Side-chain substitutions in a nanobody against a DUF3386 protein

The starting design was a nanobody of 122 residues, modelled against a bacterial protein of the DUF3386 family. All structures and changes in binding described here were predicted by computer, and none was measured in the laboratory.

Target sequence: MEHTAAIDTQTTVADDPQARALLQRAFESTARWQADFRGFSADLTVNTNGQQVRGTVVVKGPREVTVQLPDEAIQKWAQEQIGMIAVHRAPRKFEESDGKHRLTMEAGEDHPLGRRLDIHGDGMQSFYRIKDNRITQINRKMPHVAFTINVEESSTTQDQKQLTTKYTVYYFAPQDAKLRNVESFTDTHVRVGNSDLPATRRIISYENGAVLVRTLTFTNHKLLV

Starting nanobody: EVQLLESGGGLVQPGGSLRLSCAASGFTISLYPMSWVRQAPGKGPEWVSGILGTLNIIYYADSVKGRFTISRDNSKNTLYLQMNSLRAEDTAVYYCAKLDFSLFDSDYKVYRGQGTLVTVSS

In silico complex, binder last:
């Protein structure tokens, strides 16, 4: 039985070919694992405010992450966190993601993060900002949650693609636009074969009135065959 | 596999109270945005309340503010909706929803259960 379906678009807004070309260039300039990537394994250390647990991870794809750690709650958290990394890095075609929607852009804006580009019919009222062929900001608003992602740092891979290394997510209440939570991500990568794999991720979050610092550290990477 | 099972609906008089439960399996509720969505007869869905991965991000629709309270019990992987001061217009099928979206891609999926019927009638 189907429990849900992706939000379908039926917008009548006319697609702007210049907006489409701009977003497609930024999308395709983003580093992703290659289509024949079969995954990797690694040793994994999770540090939460100074308390470390150690184990292993196997990543076969965005829905196929297995973490073995001696703490069940941290294991589940790490599995979902690494799953998010894999979703962001998995190979994807523009036309199967952002490109399946109608796209428009605003003229004449001199915003520090670049041109605003709106995505219509995605169910999230999304708009992006694009500068220098890079997505610099992502905004989404759903009835129950809204957020802004600011991309703060990126590196250029050996394949001449942009790989985000630092970003911050600002979560807002959609009804009153009050800031509810902030998560800051700082990532490093290691090149193994043809793939840039996670080496470290530092997450700083502001939860329940307190700052929480977590790191994931990956070592001894091995590509899966 | 993601599964959501709502319960606790029924017939109640105006001014009464009900507590809805949503038992979740296949994922950890504390790590995903969770919501209650209702659909009244002949109307489209209305997002009633939600809780983002932590307890410090909670929202309510204006129609239910002050009357409904969303909560969860992470040890039971269960989401709740306490409904007080019920009114006839609260009559609907209530669904528990898991929201699965990518931060960097425009993919957005909503998983919901079969729903539980709440009828507010004298």
């Amino acid at each position: 039985m189907e429990h849900t379906a992706a939000i379908d678009t039926q917008t009548t807004v006319a697609d702007d070919p210049q907006a489409r070309a701009l977003l497609q260039r930024a999308f395709e300039s983003t580093a992703r694992w290659q289509a024949d990537f079969r995954g990797f394994s690694a040793d994994l250390t999770v540090n939460t405010n100074g308390q470390q647990v150690r184990g292993t991870v196997v990543v076969k794809g965005p829905r196929e992450v297995t973490v073995q750690l001696p703490d069940e709650a941290i294991q589940k958290w790490a599995q979902e966190q690494i799953g998010m990394i894999a979703v962001h890095r998995a190979p994807r075609k523009f036309e199967e993601s952002d490109g399946k929607h109608r796209l428009t852009m605003e003229a004449g804006e001199d915003h520090p993060l670049g041109r605003r580009l709106d995505i219509h019919g995605d169910g999230m009222q999304s708009f992006y900002r694009i500068k220098d062929n890079r997505i610099t900001q992502i905004n989404r608003k759903m009835p129950h949650v809204a957020f802004t992602i600011n991309v703060e740092e990126s590196s250029t891979t050996q394949d001449q693609k942009q790989l985000t290394t630092k970003y911050t997510v600002y979560y807002f209440a959609p009804q009153d636009a009050k800031l509810r939570n902030v998560e800051s991500f700082t990532d490093t990568h290691v090149r193994v074969g043809n793939s840039d794999l996670p080496a470290t991720r530092r997450i700083i979050s502001y939860e329940n009135g307190a700052v929480l610092v977590r790191t994931l550290t990956f070592t001894n990477h091995k590509l899966l065959v | 596999e993601v599964q959501l099972l709502e319960s606790g609906g029924g017939l109640v008089q105006p001014g009464g109270s009900l507590r809805l439960s949503c038992a979740a399996s296949g994922f950890t509720i504390s790590l995903y945005p969770m919501s209650w969505v209702r659909q009244a007869p002949g109307k489209g869905p209305e997002w009633v309340s939600g809780i983002l991965g932590t307890l410090n991000i909670i929202y309510y629709a204006d129609s239910v503010k002050g009357r409904f309270t969303i909560s969860r019990d992470n040890s039971k992987n269960t989401l709740y909706l306490q409904m007080n001061s019920l009114r006839a217009e609260d009559t609907a099928v209530y669904y528990c929803a898991k929201l699965d979206f990518s931060l960097f891609d425009s993919d957005y999926k909503v998983y919901r259960g079969q729903g539980t019927l709440v009828t507010v009638s004298s």

Residues are numbered sequentially along each chain, not by an antibody scheme. The nanobody's third binding loop, CDR3, laid F101, L103 and F104 against a largely hydrophobic surface formed by target strand residues I138, M142, F147, I149 and Y167 and helix residue H88. Further along the loop, D105, S106 and D107 made polar contacts. CDR1 rested on the target helix bearing W77 and E80, while CDR2 lay near target P143, H144, V145 and Y171.

The first variant combined S35->K in CDR1 with Y108->W in CDR3. S35 had only grazed target H144, whereas Y108 had rested against target I7, M124, M142 and H144. It seemed from the prediction that this variant bound far less strongly than the starting design, which remained the current lead. No reliable binding arrangement emerged. Either larger side chain may have crowded the interface, but their effects could not be separated.

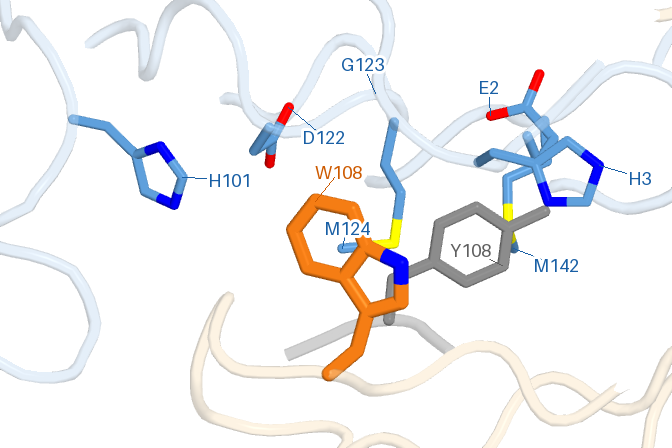
Y108->W is shown near target H101, M124 and M142, with the old side chain in gray, the new one in orange and target residues in blue. Each close-up shows one of several predicted models, with close polar atoms joined by dashes; the text follows the consensus of the predictions, so the two can differ.

The next variant carried D100->E and L103->I, both in CDR3. D100 had formed a salt bridge with target R63, and L103 had touched target H88, F147 and I149 while making a backbone hydrogen bond to R140. Basically, the pair pushed predicted binding downward, and it was dropped. E100 scarcely met target R63. I103 kept the packing partners but lost the hydrogen bond, and binder L52 parted from target Y171. Even conservative mutations alter reach and branching, which may have spoiled the geometry of the polar contacts.

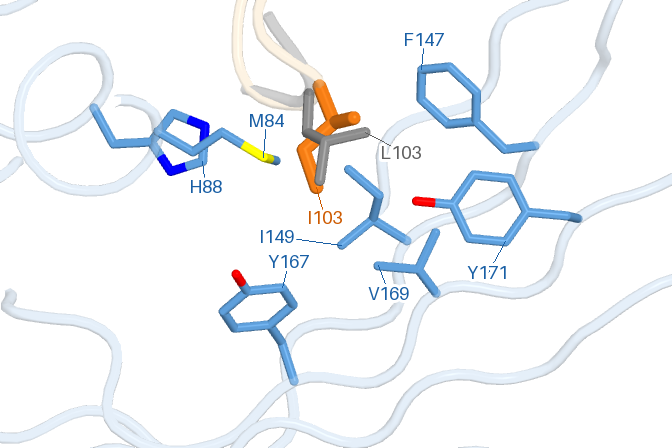
L103->I is shown among target H88, F147, I149 and Y167.

F104->Y and S106->V were then made together. F104 had sat among target H88, I138, I149 and Y167, and S106 had hydrogen-bonded to target D98. The computed expectation was that these mutations greatly weakened binding, so the starting design stayed. The nanobody could not be placed with confidence. A hydroxyl at position 104 might be hard to bury among mostly nonpolar neighbours, although valine also removed the hydroxyl at 106.

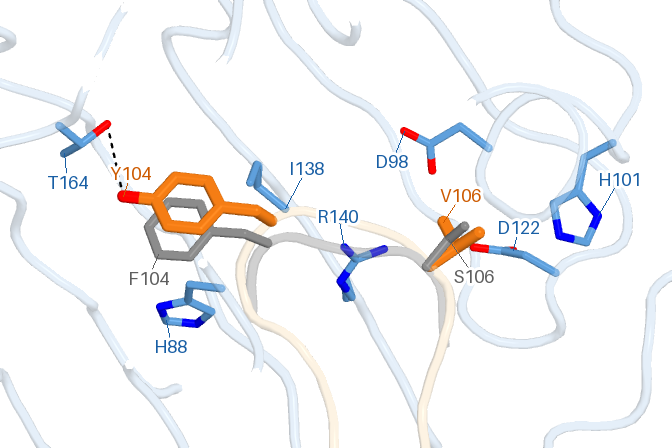
F104->Y and S106->V are shown with target H88, D98, H101 and I138.

Another CDR3 variant paired D105->I with S106->P. D105 had made salt bridges with target R32 and R92 and a backbone hydrogen bond to R140, beside the bond from S106 to target D98. This variant appeared in the model to bind more strongly, and it became the current lead. I105 lay against target R92, while P106 nestled among target D98, H101, I119 and D122, with a backbone hydrogen bond to H101. Binder Y59 gained contact with target R180, and binder D107 lost its salt bridge to target R92. The added packing, perhaps helped by proline stiffening the loop, plausibly outweighed the lost charge pairs, which often contribute little when exposed to water.

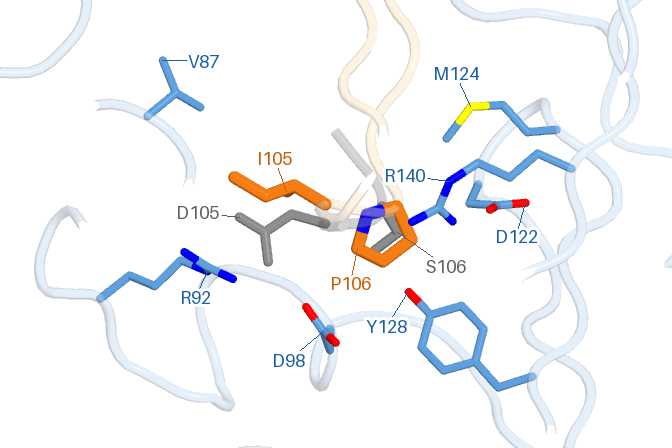
D105->I and S106->P are shown with target R92, D98, D122 and R140.

On this background came F104->D and P106->K. F104 had occupied the site lined by target I138, I149 and Y167, and P106 the patch around target H101 and I119. In essence, the mutations drove modelled binding sharply downward, and neither was kept. There was no dependable structure to inspect. Burying a carboxylate in place of a phenyl ring would probably be costly, and lysine may also have undone the fit of the proline.

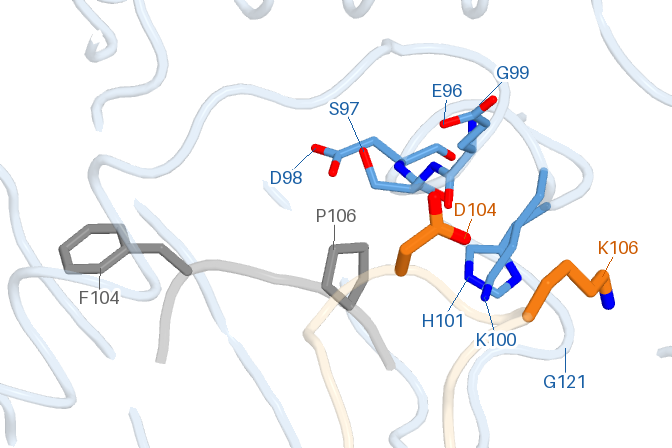
F104->D and P106->K are shown laid onto the earlier design's pose, near target D98, K100 and H101.

F104->E was next combined with K109->L. F104 had the same hydrophobic neighbours as before, while K109 had only brushed target T4. The prediction was that binding weakened greatly, and the current lead stood. Again the binding arrangement was uncertain. Because K109 had made so little contact, the charge at 104 was the likelier cause, although no variant changed F104 alone.

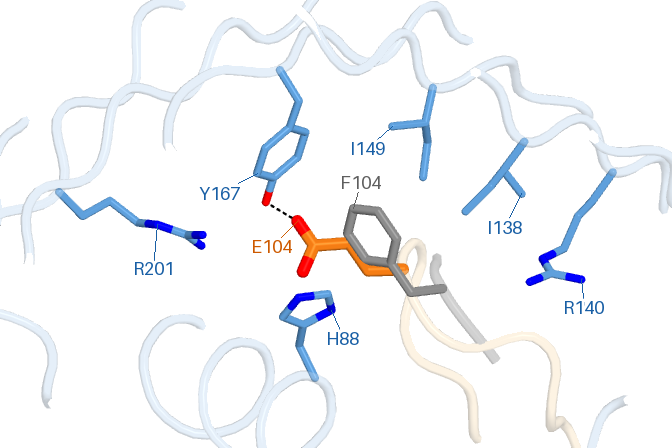
F104->E is shown among target H88, I138, I149 and Y167.

L103->D was tested by itself. In the current lead, L103 had contacted target F147, I149 and V169 and made its backbone hydrogen bond to R140. The variant seemed, by computation, to bind far less strongly and was set aside. It yielded no trustworthy complex, but here the loss belonged to a single mutation. Aspartate would probably have had to shed its water against nonpolar strand residues that offered little in return.

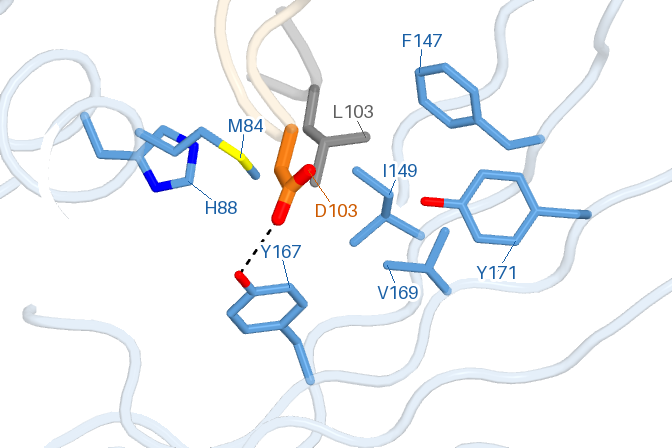
L103->D is shown with target F147, I149, V169 and Y171.

The following variant joined T54->R in CDR2 to L103->Y. T54 had leaned on target E80, and L103 on target F147, I149 and V169. Put simply, the pair moved predicted binding upward, and both mutations entered the current lead. R54 formed a salt bridge with target E183. Y103 retained the leucine's contacts, added target M84, H88, Y167, Y171 and F185, and hydrogen-bonded to Y171. Binder L31, Y32 and W47 also gained contacts, while I57 left target N181. The ring apparently filled a pocket that leucine had only partly occupied, though the new charge pair may have shared the credit.

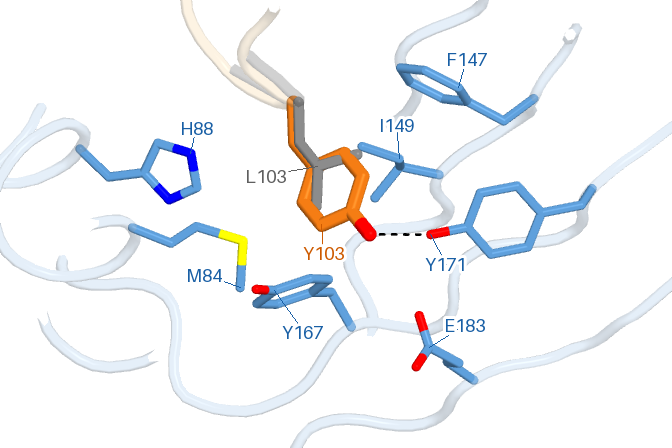
L103->Y is shown among target M84, H88, F147, Y167 and Y171.

In CDR1, T28->K was paired with L31->Y. T28 had touched target K76, and L31 had spanned K76, W77 and E80 on the same target helix. The model's estimate was that the pair weakened binding, so it was not carried forward. K28 hardly reached target K76, Y31 retained only that residue as a partner, and binder Y32 lost target E80. The tyrosine may have fitted the helix poorly, and placing one lysine near another may have added repulsion.

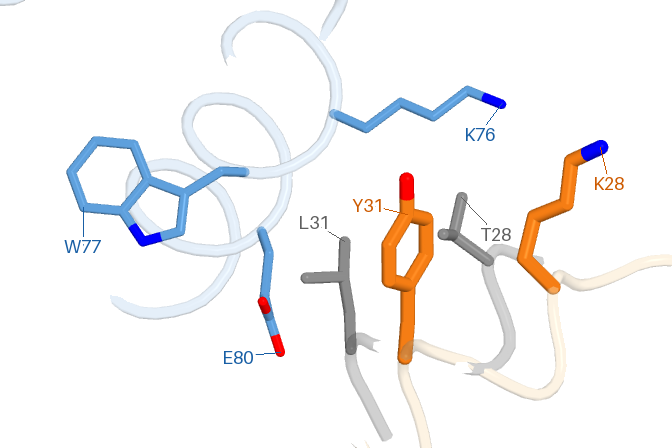
T28->K and L31->Y are shown beside target K76, W77 and E80.

F101->Y added a hydroxyl to a CDR3 ring that had rested on target M142 and F147. It seemed that this variant bound about as strongly as the current lead in the prediction, and phenylalanine was retained. Y101 kept the same partners, although binder D107 lost its salt bridge with target K100. The ring common to both residues probably did the work.

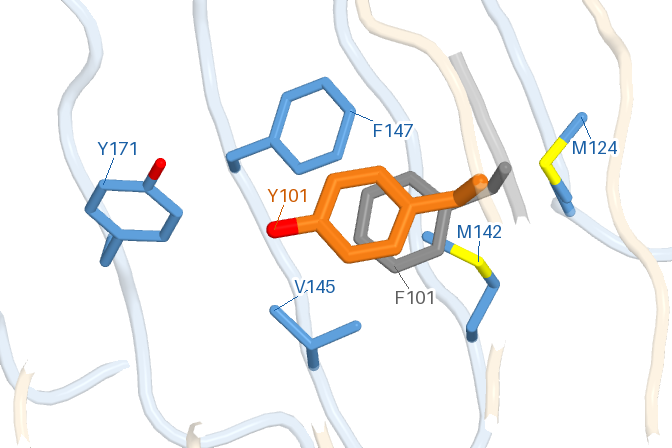
F101->Y is shown with target M142, V145 and F147.

T28->S and D107->E came next. T28 had contacted target K76, and D107 had paired with target K100. Basically, these mutations moved computed binding in neither direction, and the current lead was unchanged. E107 preserved the salt bridge, S28 only skimmed target K76, and binder Y59 lost contact with target P174. Either acid apparently served at 107, and the threonine methyl at 28 seemed to matter little.

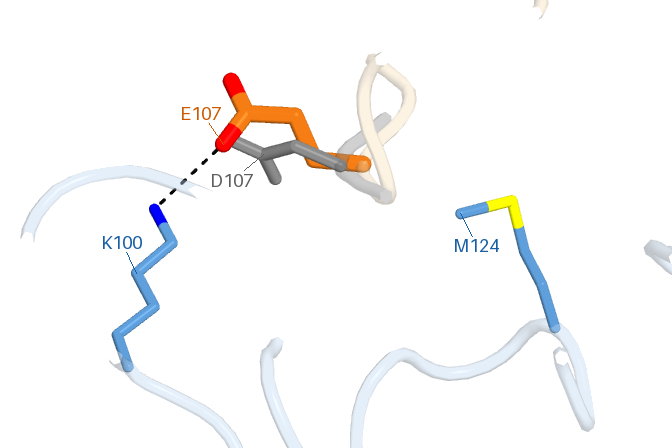
D107->E is shown with target K100 and M124.

A further variant combined F101->W with Y103->H. F101 had lain on target M142 and F147, and Y103 had filled the pocket between the target's helix and strands. The expectation from the model was weaker binding, and the variant was discarded. W101 added contact with target Y171. H103 kept the hydrogen bonds to target R140 and Y171 but no longer packed against M84, H88, Y167 or Y171. Poorer filling by the smaller, more polar ring was a plausible cause, although the tryptophan could not be excluded.

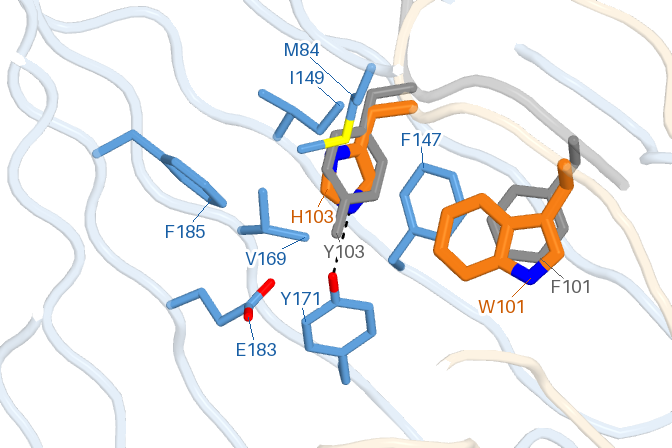
F101->W and Y103->H are shown with target M84, F147, Y171 and F185.

R54->T was then made with S102->G in CDR3. R54 had paired with target E183, while S102 had hydrogen-bonded to target H88 and made a backbone hydrogen bond to R140. As modelled, the variant appeared to bind less strongly than the current lead, which was kept. T54 lost the salt bridge and lay at the fringe of target E207, and G102 retained only the backbone bond. Binder D100 also lost its salt bridge to target R63, and Y103 its packing on target H88. Lost polar contacts and a more flexible loop could both have contributed.

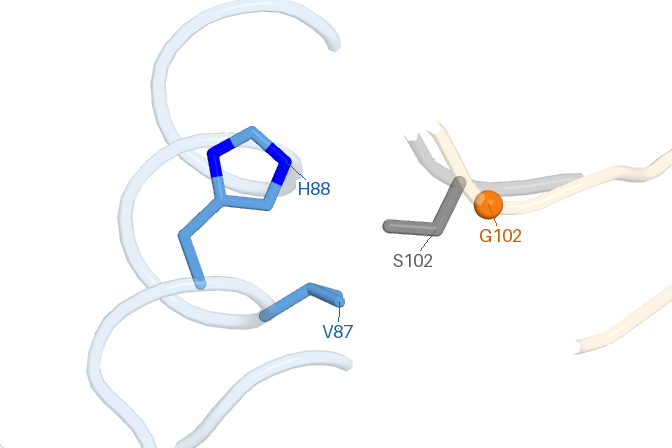
S102->G is shown beside target V87 and H88.

P33->V changed a CDR1 residue that had made only glancing contact with target H144. In short, the mutation pushed predicted binding steeply upward, and the variant became the current lead. V33 settled against target V145. Binder S35 gained a hydrogen bond to target H144, L55 a backbone hydrogen bond to target N181, and I57 contact with target Y171. Meanwhile binder L52 left target V145 and Y171, and L99 left target H144. Replacing the constrained proline probably allowed CDR1 and CDR2 to reseat, spreading the effect well beyond one side chain.

This variant was the best of the series. It carried P33->V, T54->R, L103->Y, D105->I and S106->P, had a confidently modelled interface, and ranked far above the starting design in predicted binding.

Final nanobody: EVQLLESGGGLVQPGGSLRLSCAASGFTISLYVMSWVRQAPGKGPEWVSGILGRLNIIYYADSVKGRFTISRDNSKNTLYLQMNSLRAEDTAVYYCAKLDFSYFIPDYKVYRGQGTLVTVSS

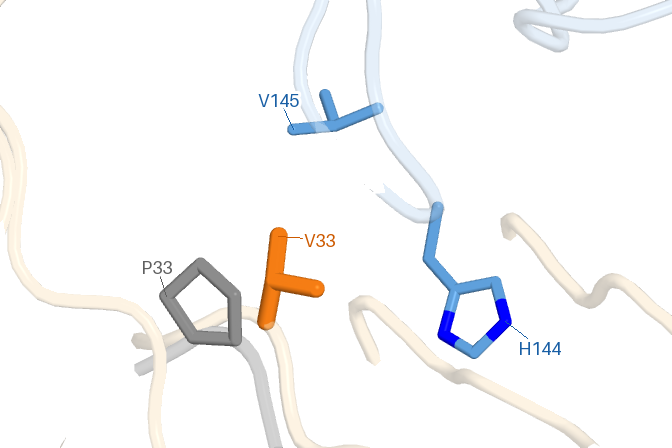
P33->V is shown with target H144 and V145.



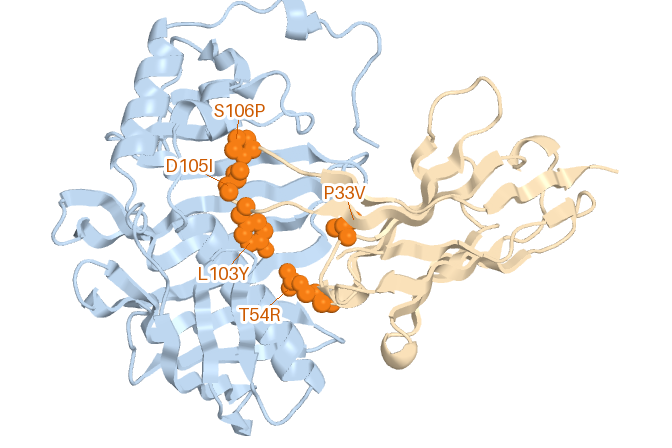
The whole final complex is shown with the target in pale blue, the nanobody in pale orange and the side chains that differ from the start as orange spheres.

Against this target, the predictions favored an aromatic CDR3 core: tyrosine at binder position 103 to fill the pocket and hydrogen-bond to target Y171, phenylalanine at 104, and phenylalanine or tyrosine at 101. Valine at 33, against target V145, gave the only gain traceable to a single mutation. Around these, the favored designs had isoleucine and proline together at 105 and 106, arginine at 54 facing target E183, serine at 102 and leucine at 31, with either acid tolerated at 107. The predictions argued most directly against aspartate at 103. With less certainty, because the mutations came in pairs, they also disfavored an acid or tyrosine at 104, isoleucine or histidine at 103, and the bulkier residues tried at 28, 31, 35 and 108.